# Minibinder design review: an AhpC/TSA domain protein

The target is an alkyl hydroperoxide reductase subunit C/thiol specific antioxidant domain-containing protein from Planctomycetota.

Target sequence: MIFARNIDSSLTSLVKKIDAATKANSSAKMGSFVVFLASDDDAKKMEVSLPEYAKKENIKSVVLAIDNVAGPQAYNIAKDAEVTVVLYNKRTVKANYAFRKGELNEKAVEAIVKDIPKILEKDEKK

Starting binder sequence: GPLGSLEEIFRIFLRLMATAVALINGPDRKEMERKFGGLSSLEEAERFARSLSPEALEAYRLMKDAMFN

Folding the sequences together gives this model.
Amino acid sequence: MIFARNIDSSLTSLVKKIDAATKANSSAKMGSFVVFLASDDDAKKMEVSLPEYAKKENIKSVVLAIDNVAGPQAYNIAKDAEVTVVLYNKRTVKANYAFRKGELNEKAVEAIVKDIPKILEKDEKK
Amino acid sequence: GPLGSLEEIFRIFLRLMATAVALINGPDRKEMERKFGGLSSLEEAERFARSLSPEALEAYRLMKDAMFN
Repeated sequence: MIFARNIDSSLTSLVKKIDAATKANSSAKMGSFVVFLASDDDAKKMEVSLPEYAKKENIKSVVLAIDNVAGPQAYNIAKDAEVTVVLYNKRTVKANYAFRKGELNEKAVEAIVKDIPKILEKDEKK
Repeated sequence: GPLGSLEEIFRIFLRLMATAVALINGPDRKEMERKFGGLSSLEEAERFARSLSPEALEAYRLMKDAMFN
């Protein structure tokens, strides 16, 4: 699950790689979505721009959604986190990343993608 | 993790599903929020999404797998 406040090239790179991984791991029932955290006014603009973005970027397996600027209370999204990535399996958090504005880059994207197997593996731990 | 109770996760799921379906079916977010918000089970949500479109049903399955599996 990804929470994002704005779209940039780094987020797009991340989302496209997650989209490919979701498609490739459908047999493991991998599901992925991006929740855009927006004011009511920005959400109205996103109702138009997000379908166009998904079409332009060929995003097919990642579900796009919208929530308020705080996001769901259960996730405790930091106000200064521009992007938050939560990798979890059976409601257990396996990895958690938070990036301030400008901190998400290709190195971070690669690190997140390398952690995807943590949510695809059997629940045998430790 | 600390994702809260199953009831809380279900209400978050319905809220997010409404916005996802609105993005698929057109800019009718408040209508979808009202429709999904009145549902009381995953079965009802599946039935409603199926009634809207194959794309809405697929979004339901992907989000259900992400949030409950």

All structures and outcomes here come from computational prediction, not from an assay.

1. G1N, R15Y, L16I and A59V in the binder: likely a poorer binder than the starting design, which remains the current lead. Y15 packs against target D67 but cannot replace the arginine's salt bridge to it. L16 reaches target F33, V35 and D67, whereas I16 reaches only V35. Positions 1 and 59 change little at the interface, so the first helix is the plausible source of the loss, though no mutation is isolated.

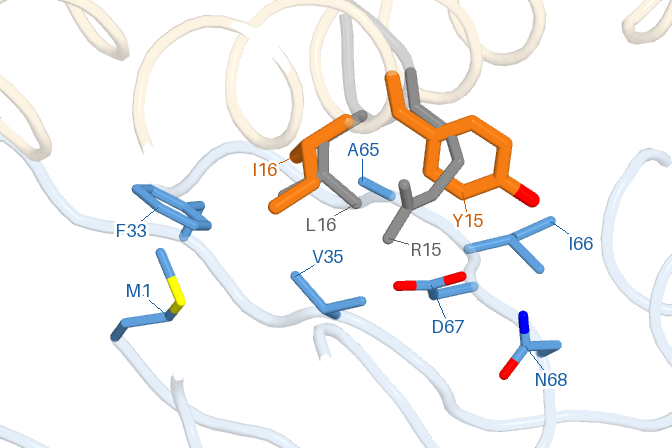
Binder mutations L16I and R15Y, with old side chains in gray, new ones in orange, and target residues including F33, V35 and D67 in blue. The close-ups each come from a single predicted structure, whose polar contacts are dashed; the text follows the consensus of the predictions, so the two can differ.

2. Bearing the D65N mutation, the binder is predicted to bind more strongly, and this variant becomes the current lead. Both side chains rest against target K29 from the fourth helix, and binder N69 now joins them there. That added packing may help, but the contacts do not show why an amide beats a carboxylate beside a lysine.

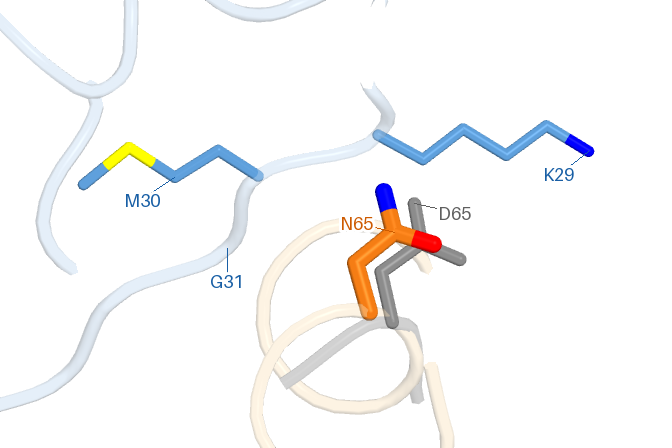
Binder mutation D65N beside target K29, M30 and G31.

3. Consider R15L, A59M, L62Y and N69D, which together are expected to worsen binding greatly and are dropped. L15 gives up the salt bridge to target D67, and the terminal D69 loses both the packing against target K29 and the backbone hydrogen bond with K90. M59 still meets target V63, and Y62 adds hydrogen bonds to the backbone of target S32 and S61, apparently too little to compensate.

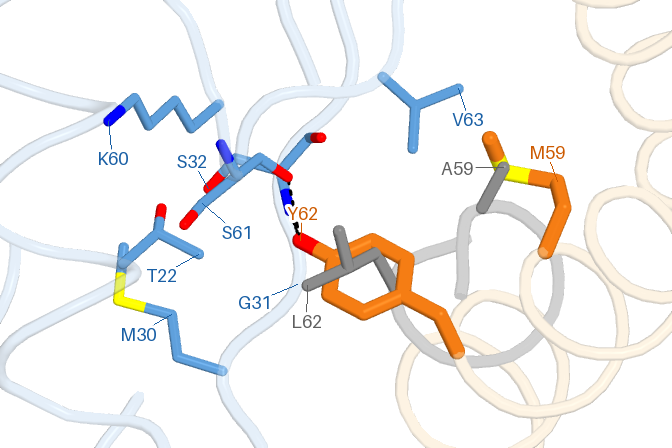
Binder mutations L62Y and A59M near target S32, S61 and V63.

4. L3Q, L16T, K30G and N69Y in the binder: likely a far poorer binder than the current lead, which stands. Q3 trades hydrophobic contact with target Y75, Y88 and V93 for hydrogen bonds to A74 and N76. The small T16 keeps only target F33, G30 has no side chain to pair with target D40, and Y69 loses the backbone bond to target K90. Any of these could contribute.

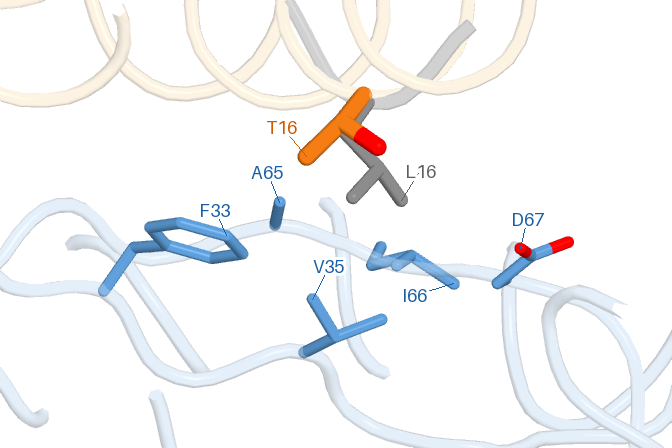
Binder mutation L16T near target F33, V35, A65 and D67.

5. Bearing I12T, L16K, L23A and M67Y, the binder is predicted to bind far less strongly, and the variant is set aside. The original residues all make hydrophobic contacts: I12 with target P72 and Y75, L16 around target F33 and V35, L23 around target L50 and L64, and M67 with target M1 and F33. The variant cannot be placed reliably on the target, so its contacts are unknown. Shrinking these side chains or making them polar probably undermines the interface's core.

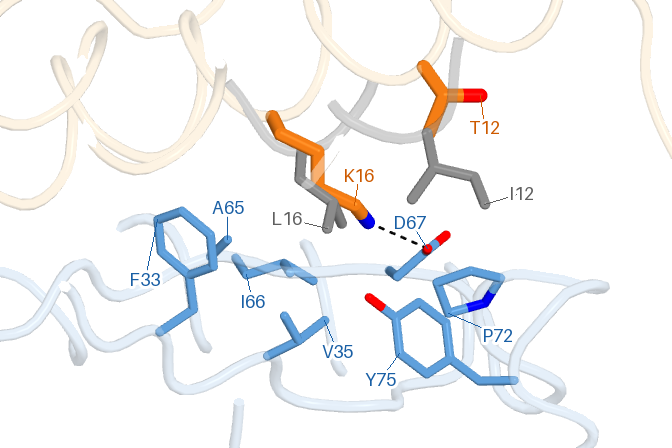
Binder mutations L16K and I12T with target F33, V35, P72 and Y75.

6. Consider G1Q, I9D, L16Y and G38K, which are computed to improve binding and all pass into the current lead. Where I9 only grazes the target, D9 forms a salt bridge with target R91 and hydrogen bonds to Y75 and Y88. Y16 keeps the leucine's contacts, extends to target F3 and P72, and hydrogen-bonds to D67. Q1 stays marginal and K38 makes no lasting contact, so positions 9 and 16 are the likelier contributors, although this variant cannot separate them.

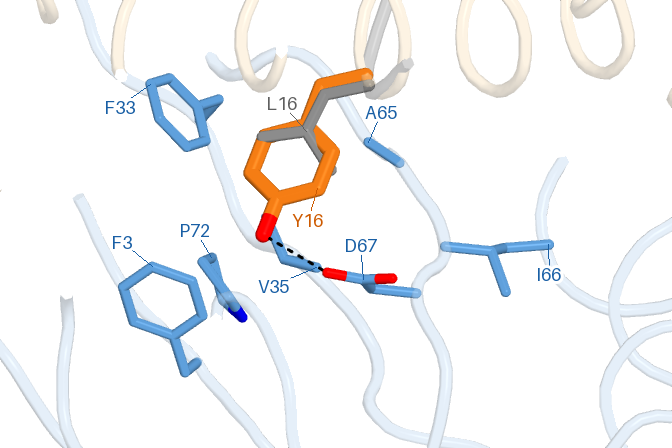
Binder mutation L16Y among target F3, F33, V35, D67 and P72.

7. D9M in the binder: likely a poorer binder than the current lead, so D9 stays. Methionine lies against target R91 but forms neither the salt bridge nor the hydrogen bonds to the two tyrosines. The binder's N-terminal loop also loses backbone hydrogen bonds, from L3 to target Y88 and from S5 to target R91. This single mutation suggests that the site rewards a charged hydrogen-bond acceptor over hydrophobic bulk.

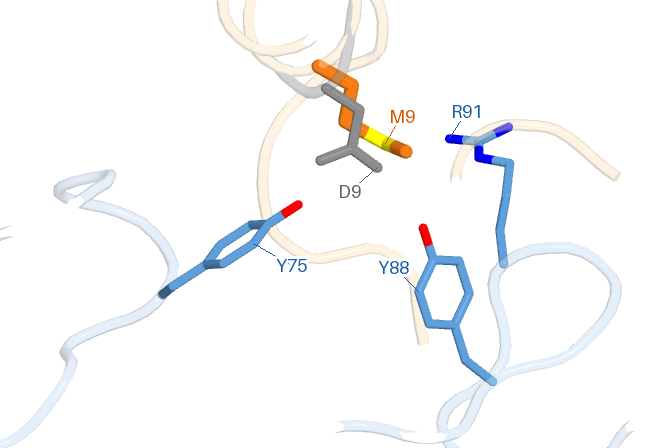
Binder mutation D9M beside target Y75, Y88 and R91.

8. Bearing P27A, the binder is predicted to bind more strongly, and the mutation is carried forward. Neither residue has a stable target contact from this loop between the first two helices, so contacts do not explain the gain. Removing proline's backbone restraint may let the loop settle more favorably.

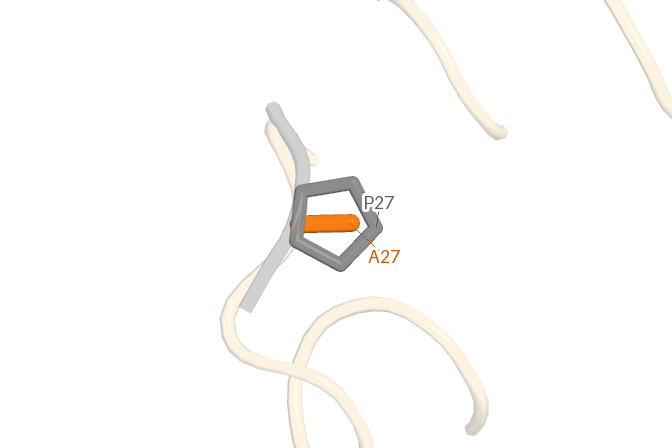
Binder mutation P27A, with no target residue close enough to draw.

9. Consider S40K, which is expected to leave binding about where it is, so the current lead keeps serine. This loop position engages the target with neither side chain. Binder D9 picks up packing against target Y75, without evident benefit.

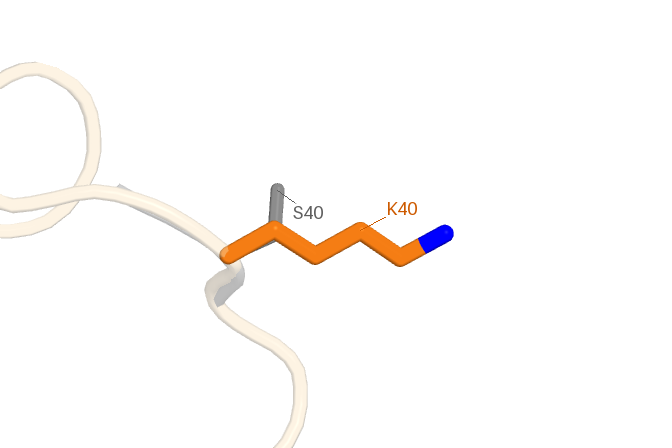
Binder mutation S40K, with no target residue nearby.

10. E46R in the binder: likely on par with the current lead, and not adopted. The mutation reverses a charge on the third helix, but neither residue has a steady partner on the target, which probably accounts for the tolerance.

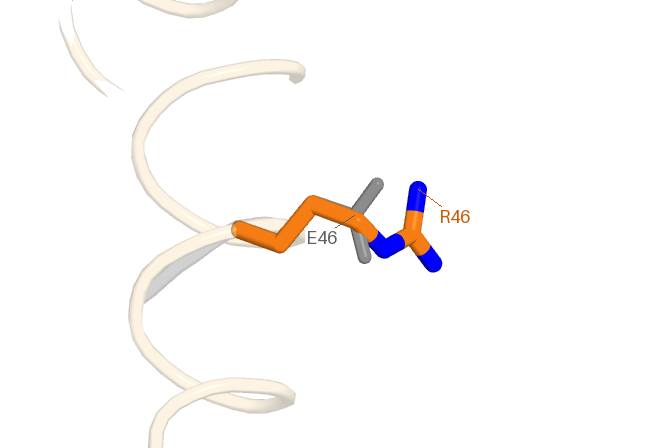
Binder mutation E46R, with no target residue in drawing range.

11. Bearing S41T, the binder is modelled as binding with essentially unchanged strength, and the current lead stands. Threonine adds a methyl group at a loop position that stays out of the interface before and after.

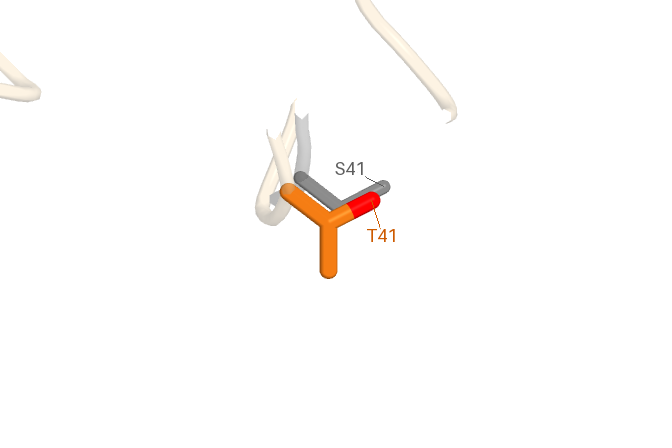
Binder mutation S41T, with no target residue close by.

12. Consider D9I, Y16L, S41T and N65F, which are predicted to worsen binding sharply and are not kept. I9 abandons the polar network with target Y75, Y88 and R91, and binder L3 and S5 again lose their backbone bonds. L16 gives up target F3, A65 and P72, along with the hydrogen bond to D67. S41T is neutral alone and F65 still meets target K29, so the two reversions are the main suspects, though N65F may share the blame.

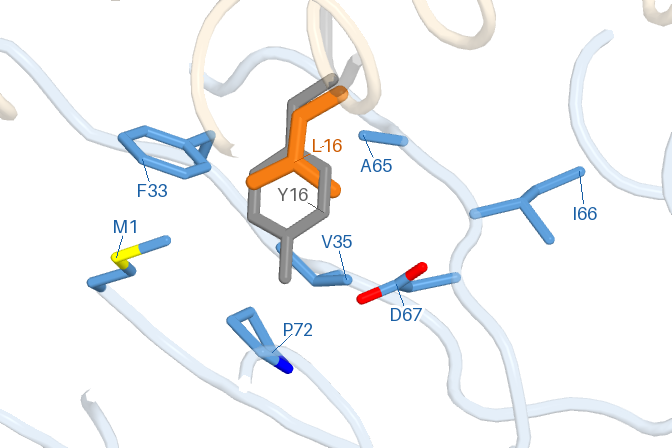
Binder mutation Y16L near target F33, V35, D67 and P72.

13. P2Y, G4F, L23M and N69Y in the binder: likely a much poorer binder than the current lead, which is retained. Y2 only brushes target R91, where proline sits firmly. F4 exchanges a backbone bond to R91 for packing against target A74 and Y75, and binder L3 loses contacts, including the one with Y75, as though displaced by the new ring. M23 preserves the leucine's contacts and adds target A65, while Y69 keeps the bond to target K90 but loses those to K29 and N89. The damage therefore seems to lie at the binder's ends.

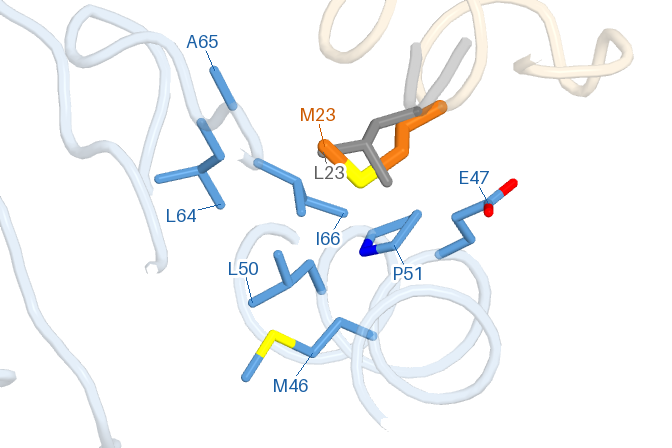
Binder mutation L23M among target E47, L50, P51, L64 and I66.

14. Bearing E33L, S40K, L52I and K64Y, the binder is expected to bind more strongly, and all four mutations enter the current lead. None of these positions contacts the target consistently, before or after. Binder D9 gains packing against target Y75, but it also does so with the neutral S40K alone, and binder N69 loses its bond to target K29. The contacts leave the gain unexplained; an effect on the binder's own fold is possible.

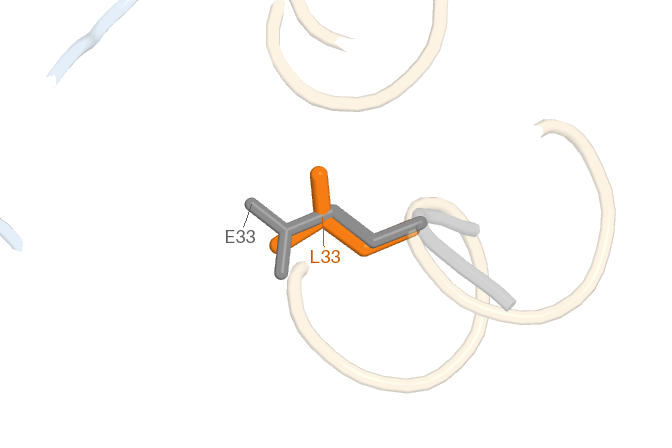
Binder mutation E33L, with no target residue near enough to show.

15. Consider Y16W, which is computed to leave binding much the same, so tyrosine stays. Tryptophan retains target F3, F33 and V35 and the hydrogen bond to D67, while exchanging A65 for P72 and Y75. Elsewhere, binder D9 loses its bond to target Y88, and binder F68 its contact with target R91. Either aromatic hydrogen-bond donor appears to suit the site, with the larger ring's gains perhaps offset by these losses.

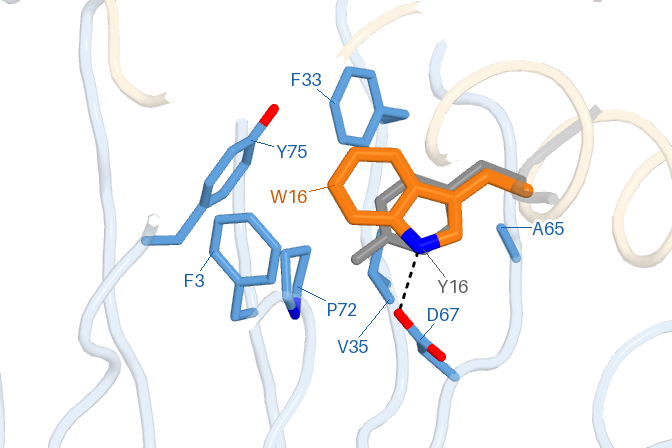
Binder mutation Y16W among target F3, F33, D67, P72 and Y75.

16. D9I, Y16L, K38G and A45V in the binder: likely far weaker than the current lead, and discarded. Positions 38 and 45 stay clear of the target. I9 again forfeits the bonds to target Y75, Y88 and R91, and L16 loses target F3 and the D67 hydrogen bond. New backbone bonds from binder Q1, L3 and A66 do not rescue the variant. The echo of variant 12 supports the importance of D9 and Y16 as a pair.

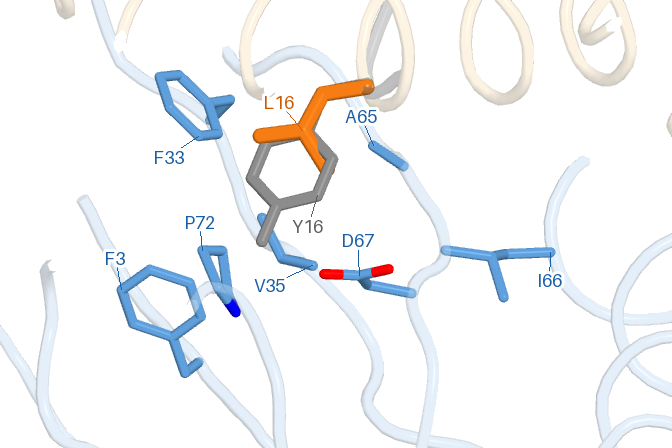
Binder mutation Y16L near target F3, F33, V35 and D67.

The best design overall is variant 14, predicted to bind far better than the start, with a confidently modelled interface. It carries G1Q, I9D, L16Y, P27A, E33L, G38K, S40K, L52I, K64Y and D65N.

Final binder sequence: QPLGSLEEDFRIFLRYMATAVALINGADRKEMLRKFGKLKSLEEAERFARSISPEALEAYRLMYNAMFN

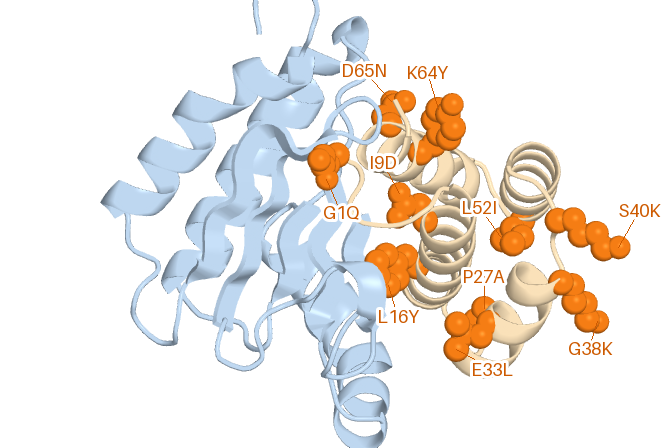
The final complex, with the target in pale blue, the binder in pale orange, and side chains that differ from the start as orange spheres.

The predictions favor a binder whose first helix combines hydrophobic packing with polar anchors. The clearest preference is for aspartate at position 9, facing target Y75, Y88 and R91. Position 16 appears best served by tyrosine or tryptophan, covering target F3, F33 and V35 while hydrogen-bonding to D67. The favored design also keeps R15 paired with target D67, I12 against target P72 and Y75, and L23 against target L50 and L64, though these are only mutated in combination.

On the fourth helix, the predictions prefer asparagine to aspartate at position 65, while nonpolar residues at 59, 62, 63, 66 and 67 cover target V63 and F33. Binder R29 and K30 supply positive charge opposite target D40 and E47. Hydrophobic residues at position 9 are best avoided. On the weaker evidence of combined mutations, so are small or charged residues at 16, bulky rings at 2 and 4, and replacements of L3 or N69, which hold the binder's ends against the target.